# A minibinder against a bacterial putative addiction module antidote protein

Target sequence: MNKRNPAASHEAEMIKDFRSRPRRAAAYLNAALEIACEQNDPSLLLSALATVARARGMSKVARDATLQRESLHRMLSKKGNPQWRSLFRVLRALDLRPRIDAA

Starting binder sequence: DSLVRVRVYRGDNVLAQATIRRDSLEALRAAADVLFVQEGISPDEDGVRAEARPEDDPDAPPEPLFERRLAQ

Structure prediction before any mutation:
């Protein structure tokens, strides 16, 4: 644990956890999506996807999604606004099967 | 569909909260992690904690989601 910057240390721990526990990554993404919907802030989902993509390897995710790595980085940034087709490719590259529930 | 209020604190101050569907402890902790990242804080910092409370029982005591970590 990095006592000098606890917030960065916690995120590094999350990334390590996502690498060894795919269910943890899915739980994080589902939580991020639910909160994004409740707060009407889609950037929360993009941020969460960026964290999971970094855990899987940005180059690997980009390749699997048929995207340039730079494009993947930009679309998942705080100010990203990906086209739906690009977002769908990323979800598939992360082995996610999204579900829509009524509120 | 029961709802749960997840809150993250620093000291006595609520820094962020979200209301989500009731789910496993793992899911509630994941929601707290989203809020921690949003606020740029960590459960490892003194005074930082996360709690959950059912929305349909205002008298229920909050459930801690992480153990508090204190500096020595």
């Amino acid at each position: 644990m990095n006592k000098r910057n606890p917030a960065a240390s916690h995120e590094a721990e999350m990334i390590k956890d996502f690498r060894s526990r795919p269910r943890r990554a899915a739980a994080y993404l589902n939580a991020a999506l639910e909160i994004a919907c409740e707060q009407n802030d889609p950037s929360l989902l993009l941020s969460a996807l960026a964290t999971v993509a970094r855990a899987r390897g940005m180059s690997k995710v980009a390749r699997d999604a048929t995207l340039q790595r730079e494009s993947l980085h930009r679309m998942l940034s705080k100010k990203g606004n990906p086209q739906w087709r690009s977002l769908f490719r990323v979800l598939r590259a992360l082995d996610l099967r999204p579900r829509i529930d009524a509120a | 569909d029961s709802l749960v209020r997840v809150r993250v604190y620093r000291g006595d101050n609520v820094l962020a909260q979200a209301t989500i569907r009731r789910d496993s402890l793992e899911a509630l902790r994941a929601a707290a992690d989203v809020l921690f990242v949003q606020e740029g804080i960590s459960p490892d910092e003194d005074g930082v904690r996360a709690e959950a409370r059912p929305e349909d029982d205002p008298d229920a005591p909050p459930e801690p989601l992480f153990e508090r970590r204190l500096a020595q």

All structures and outcomes here come from computed predictions, not from measurements.

## I20K/G40Y/E45F

Relative to the starting design, the first incumbent, I20K/G40Y/E45F made the predicted interaction far weaker. Binder strand residue I20 had packed against target E34, while loop residues G40 and E45 had grazed target A7 and rested on P6, respectively. The mutant could not be placed reliably; the aromatic rings may have crowded the loop, but no mutation was tested alone.

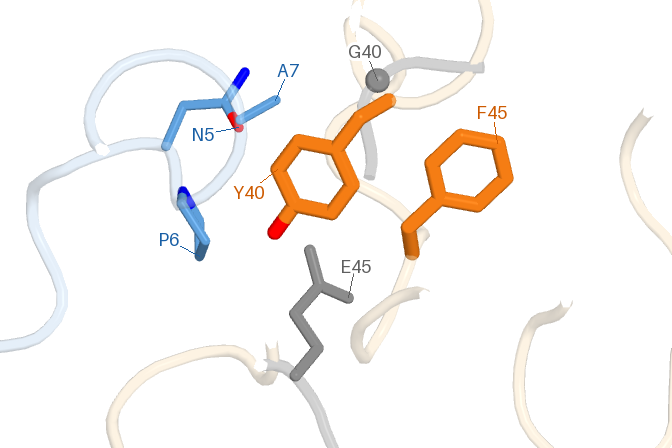
G40Y and E45F near target N5, P6 and A7, with old side chains gray, new ones orange and target residues blue. Each close-up shows one of several predicted models, with close polar atoms joined by dashes; the description keeps to bonds found in a majority of the models.

## A18Q/E26L/V34S

With A18Q/E26L/V34S, the binder likely ranked far below the incumbent. In binder helix 1, V34 had nestled among target Y28, A31, A32 and I35, and E26 had formed a salt bridge with target R24; strand residue A18 had met target I35. No reliable complex emerged, plausibly because polar side chains suited this hydrophobic patch poorly.

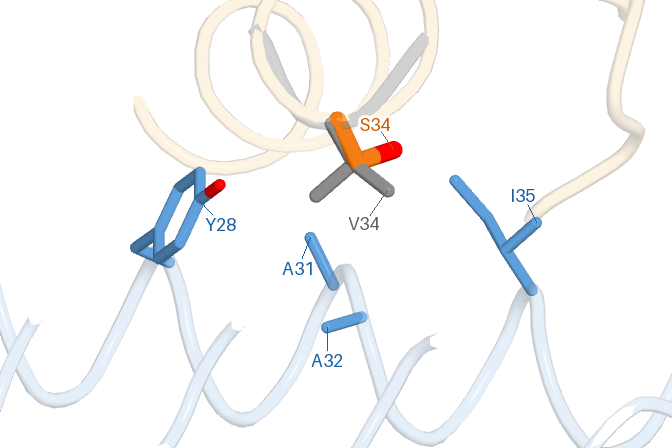
V34S, overlaid on the earlier pose, with target Y28, A31, A32 and I35.

## Q38R/A71D

Q38R/A71D was predicted to bind more avidly and became the incumbent. In binder helix 1, R38 kept the glutamine's packing against target L44 and added a hydrogen bond to target Q39. Binder V34 also reached L44, although S42 lost its hydrogen bond to the target P6 backbone. Position 71, in helix 2, made no persistent contact before or after. Arginine's long stem and polar tip offered a plausible, though not isolated, explanation.

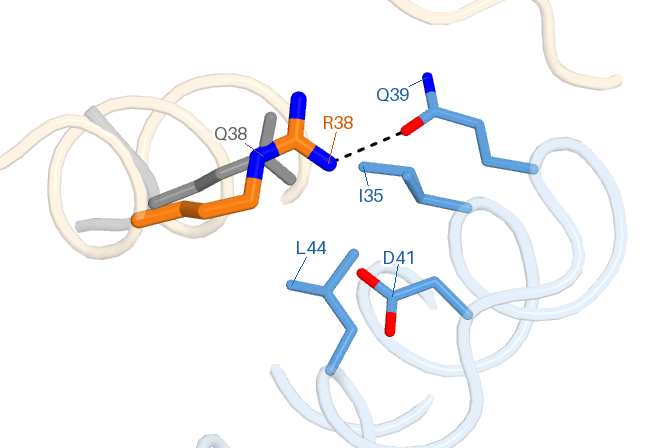
Q38R with target I35, Q39, D41 and L44.

## L35K/P43Y

For L35K/P43Y, predicted binding was sharply down. Binder L35, in helix 1, had packed against target I35, and loop residue P43 against target H10. The mutant had no dependable pose. Charging a hydrophobic position or removing a loop-stiffening proline could each have contributed.

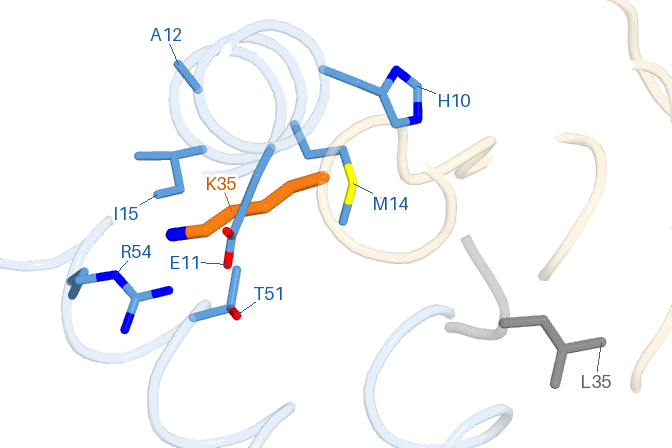
L35K, overlaid on the earlier pose, with target residues including H10, E11, M14 and I15.

## A27F/G40L/S42M

A27F/G40L/S42M severely compromised predicted affinity. Binder A27, in helix 1, and G40 had only brushed target A31 and A7, respectively, while loop residue S42 had lain against target P6 and H10. All three grew bulkier and no convincing complex formed, suggesting limited room somewhere among them.

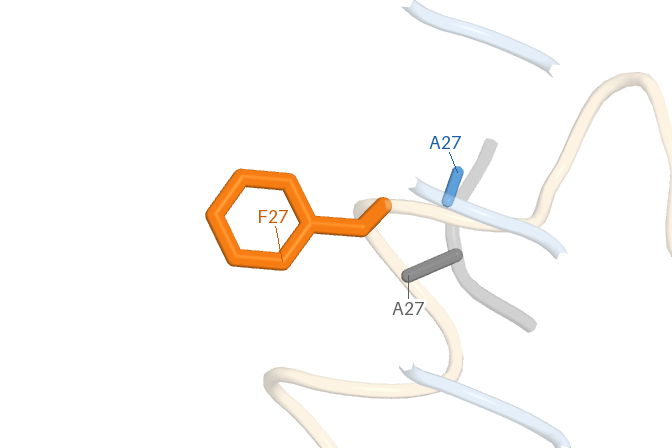
A27F, overlaid on the earlier pose, beside target A27.

## E26F/A30G/V34T

Relative to the incumbent, E26F/A30G/V34T greatly weakened the modelled interaction, leaving the pose uncertain. Along binder helix 1, E26 had skimmed target R23 and R24, A30 had rested on target A27, and V34 had occupied the hydrophobic patch. Glycine may have loosened the helix, while threonine would have put a hydroxyl into nonpolar surroundings.

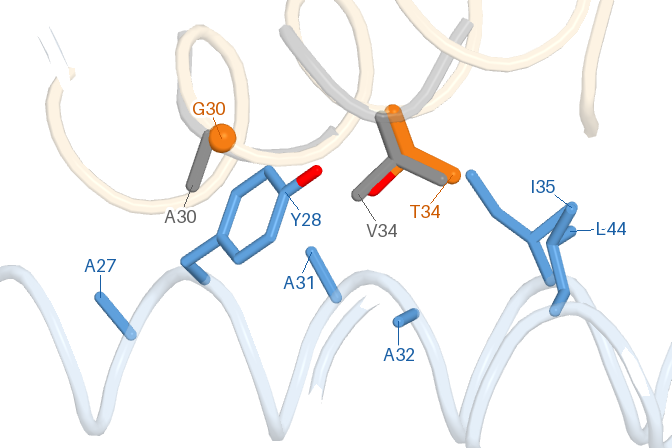
V34T and A30G, overlaid on the earlier pose, with target A27, Y28, A31, A32, I35 and L44.

## D33L/V37I/R38M

With D33L/V37I/R38M, the binder likely ranked far below the incumbent. In binder helix 1, L33 still packed against target M14 and Y28 but lost the aspartate's hydrogen bond to H10. Binder I37 shifted from target M14 to E11 and Y28. Binder M38 kept target L44 but not the bond to Q39, which binder Q17 also lost. Extra hydrophobicity apparently could not replace these polar contacts.

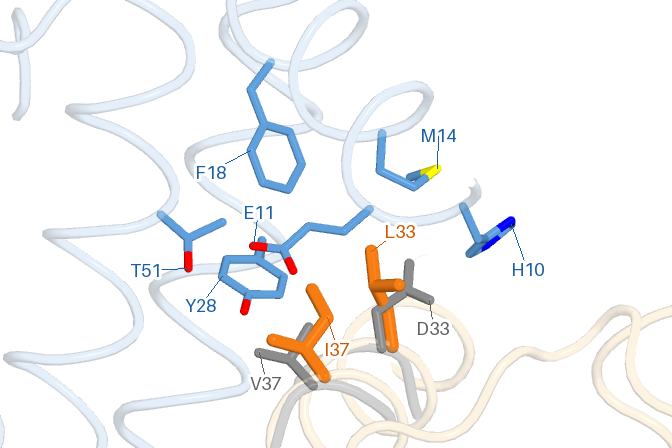
D33L and V37I with target residues including H10, E11, M14 and Y28.

## S2P/D56S/E67R

S2P/D56S/E67R was expected to bind more avidly and became the incumbent. Neither the two binder loop positions nor position 67 in helix 2 engaged the target steadily, before or after. Elsewhere, binder E26 regained its salt bridge with target R24, while binder V34 lost touch with target L44. Any benefit was presumably indirect.

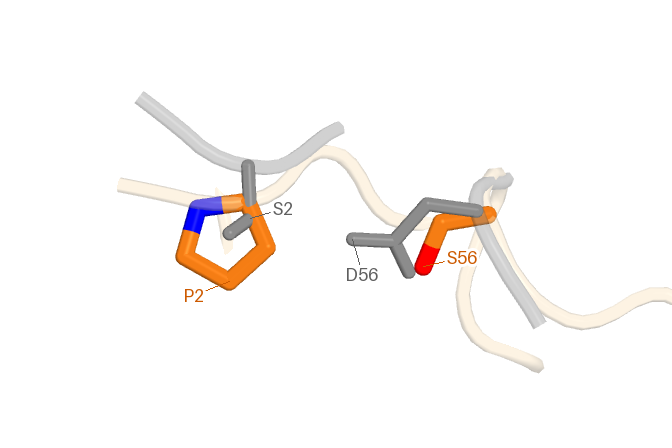
S2P and D56S, with no target residue near enough to draw.

## R22D/R29V/R68E

For R22D/R29V/R68E, predicted binding was up, and the mutant became the incumbent. These binder positions, in a loop, helix 1 and helix 2, made no lasting target contact in either form. However, binder T19 gained a backbone hydrogen bond to target E38, binder R21 bonded to the target A102 backbone, and binder L70 packed against target R24. Salt bridges from binder R21 to target D101 and binder E26 to target R24 disappeared, as did binder L35's packing on target I35. The changed charge may have helped the binder settle differently.

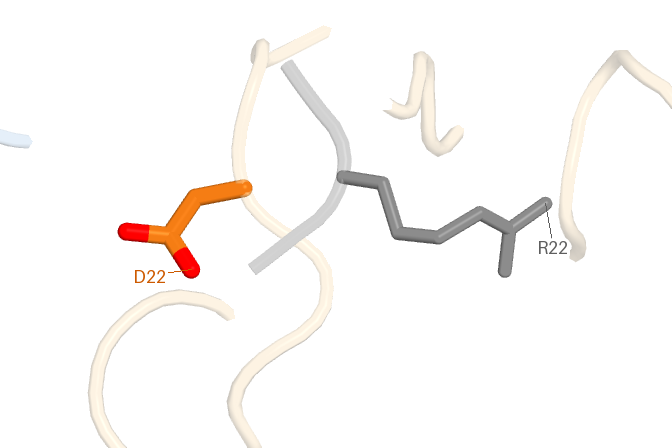
R22D, with no target residue near enough to draw.

## E26L/D33H

E26L/D33H severely compromised predicted affinity. Binder L26 kept the contact with target A27 and added R24. Binder H33, like aspartate, hydrogen-bonded to target H10 and packed against M14 and Y28, although binder S42 lost a backbone bond to target P6. The contacts poorly explained so large a drop; the loss of negative charge may have mattered.

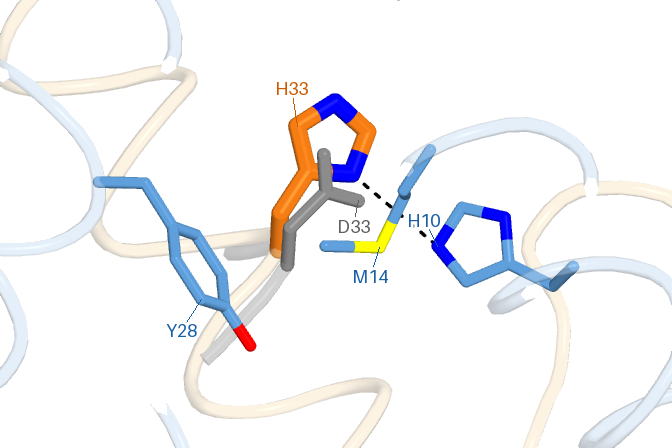
D33H with target H10, M14 and Y28.

## A18V/V34I/F36M

Relative to the incumbent, A18V/V34I/F36M weakened the predicted interaction. Binder V18 still met target I35, and M36 in helix 1, like the phenylalanine, only grazed target H10. Binder I34 retained most of the hydrophobic patch but missed target L44. Binder R67 gained packing against target E13 and D17, while T19 lost its backbone bond to target E38. The larger side chains at 18 and 34 may have nudged the strand away.

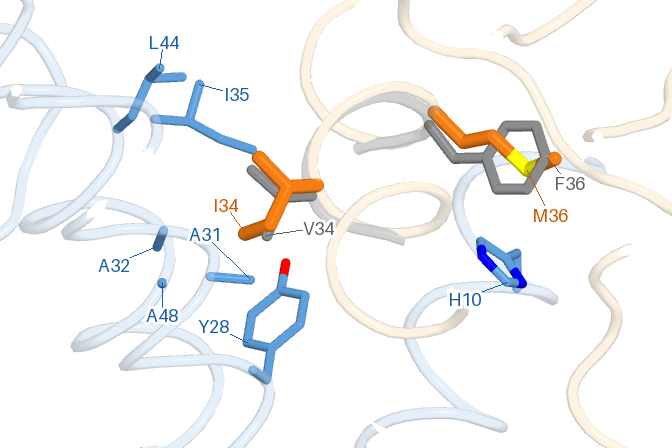
V34I and F36M with target residues including H10, Y28, I35 and L44.

## A18K/D33Y/V34Y

With A18K/D33Y/V34Y, the binder likely ranked far below the incumbent, and no trustworthy pose was found. Binder A18 had faced target I35, D33 had bonded to target H10, and V34 had sat in the hydrophobic patch. Adjacent tyrosines and a lysine probably fitted poorly into this closely packed region.

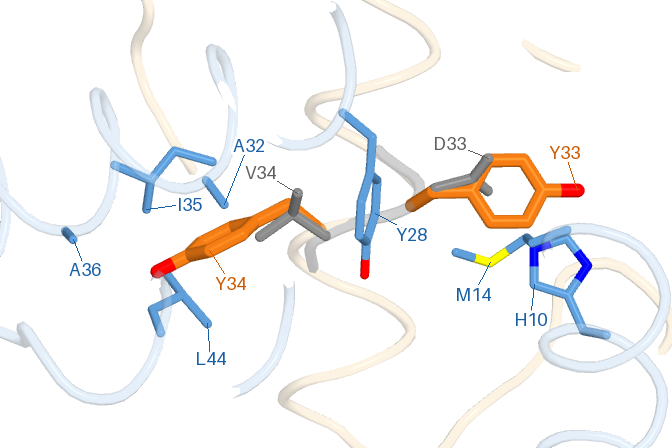
D33Y and V34Y, overlaid on the earlier pose, with target residues including H10, M14, Y28 and I35.

## T19Y/R67Y/D71Y

T19Y/R67Y/D71Y was predicted to bind less avidly. Binder Y19 preserved the backbone bond to target E38 and added packing there. Binder Y67 brushed only target H10, where arginine had also skimmed E13 and D17. In the incumbent, binder D71 had come to form salt bridges with target R21 and R24; tyrosine merely grazed D17 and R24. Losing that charge pairing was a plausible cause, though binder R21 also lost its bond to target A102.

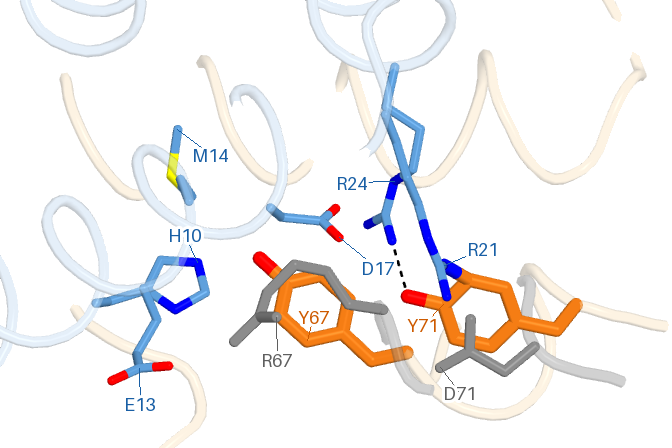
D71Y and R67Y with target residues including H10, D17, R21 and R24.

## A30V/R38K/L70E

For A30V/R38K/L70E, predicted binding was down. Binder V30 extended its packing from target A27 to R24 and Y28, whereas K38 kept target L44 but lost the bond to Q39. Binder E70 traded packing on target R24 for bonds to S20 and R21, but lay near the like-charged D17. Target R24 formed a salt bridge with binder E26 instead of D71. The new contacts apparently did not offset the losses.

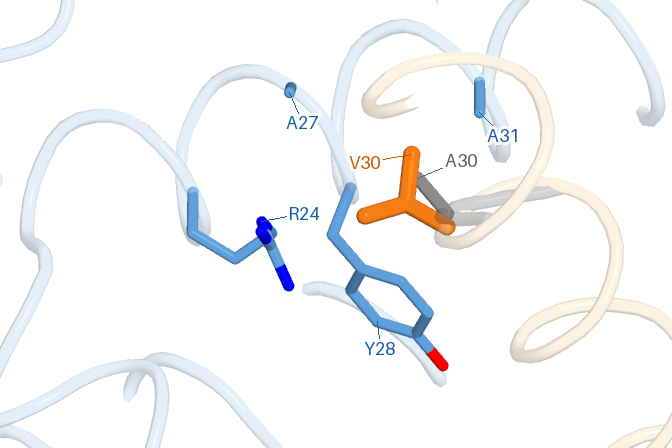
A30V with target R24, A27, Y28 and A31.

## D33K/L70M

D33K/L70M severely compromised predicted affinity. Binder K33 kept its packing and formed a salt bridge with target D17, but lost the H10 hydrogen bond and approached the positive target R24. Binder M70 made no steady contact, and D71 lost its bridge to R24. Charge repulsion may have disturbed this region.

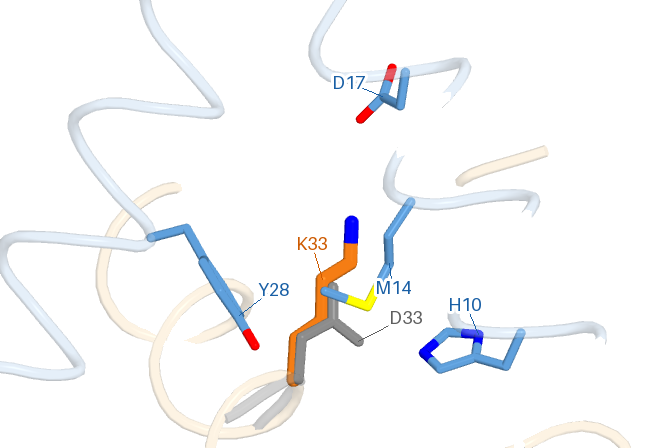
D33K with target H10, M14, D17 and Y28.

## A18V/D33A/L70I

Relative to the incumbent, A18V/D33A/L70I made the modelled interaction far weaker. Binder V18 stayed on target I35, but A33 kept only Y28, giving up H10 and M14. Binder I70 left target R24, and the links from binder D71 to R24 and binder R21 to target A102 vanished. Smaller, larger and oppositely charged replacements of D33 had now all accompanied large losses, suggesting a preference for aspartate.

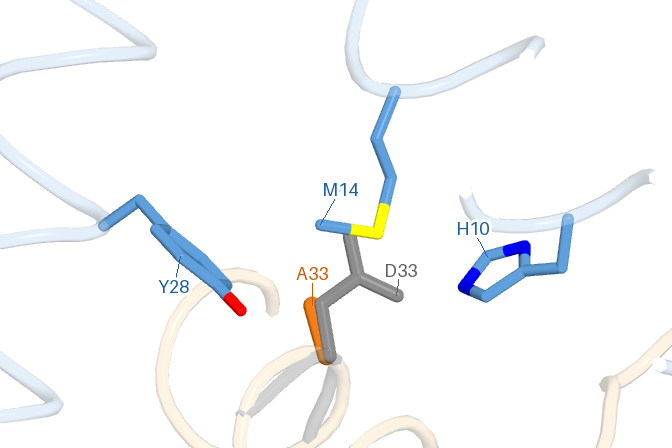
D33A with target H10, M14 and Y28.

## L35S/R38F/D71N

With L35S/R38F/D71N, the binder likely ranked far below the incumbent and could not be positioned reliably. Binder L35 had only grazed target I35, but R38 had engaged target Q39 and L44, and D71 target R21 and R24. Phenylalanine could not supply the side-chain hydrogen bond, nor asparagine the charge, and serine may have destabilized helix 1.

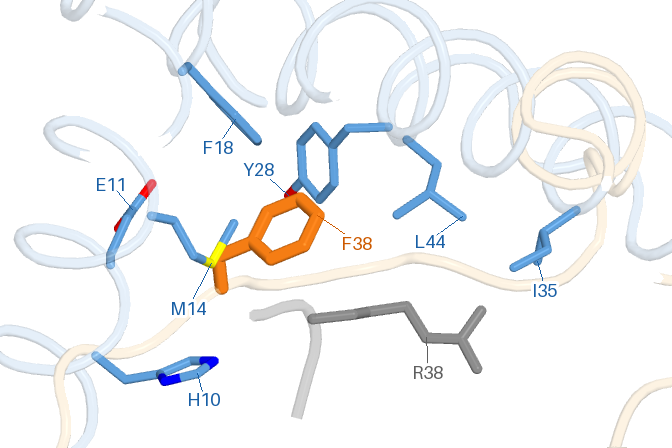
R38F, overlaid on the earlier pose, with target residues including M14, Y28, I35 and L44.

## A27V/V34F/R67N

A27V/V34F/R67N was expected to bind less avidly. Binder V27 and N67, like their predecessors, touched the target only lightly. Binder F34 reached target A48 but lost A31, while R38 lost its packing on target L44. The patch accommodated the ring, perhaps at the expense of neighboring contacts.

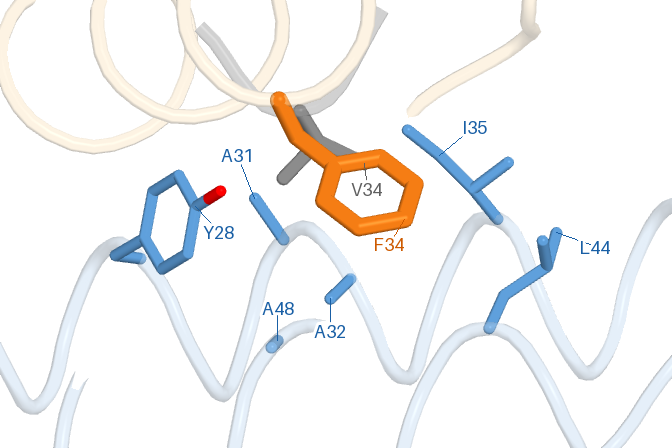
V34F with target Y28, A31, A32, I35, L44 and A48.

## The final design and what the predictions favor

The best design combined Q38R/A71D, S2P/D56S/E67R and R22D/R29V/R68E. It was predicted to bind far better than the start, and its interface was modelled with confidence.

Final sequence: DPLVRVRVYRGDNVLAQATIRDDSLEALVAAADVLFVREGISPDEDGVRAEARPESDPDAPPEPLFRERLDQ

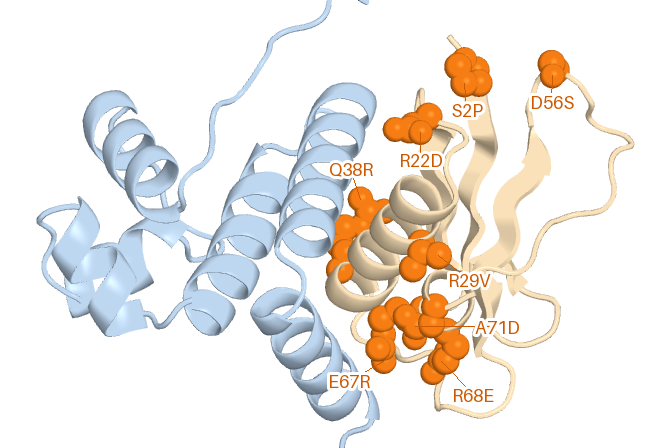
The final complex, with the target pale blue, the binder pale orange and side chains changed from the start as orange spheres.

Because mutations came in groups, individual preferences remain inferences. The predictions favored compact nonpolar binder residues against the target's hydrophobic surface: V34 among Y28, A31, A32, I35 and L44, with A18 on I35, A30 on A27 and V37 on M14. Around these, they favored binder D33 bonding to target H10, R38 spanning target Q39 and L44, and L70 with an acidic D71 facing target R21 and R24. Binder Q17, T19 and R21 supplied backbone hydrogen bonds to target Q39, E38 and E34, while binder S42, P43 and E45 covered target P6 and H10.

The predictions disfavored mutants that replaced binder D33, made position 34 polar or larger, enlarged A18 or G40, or removed the charge at 71. Added bulk at the interface was generally unrewarded, whereas two of the three predicted gains came entirely from positions without steady target contact.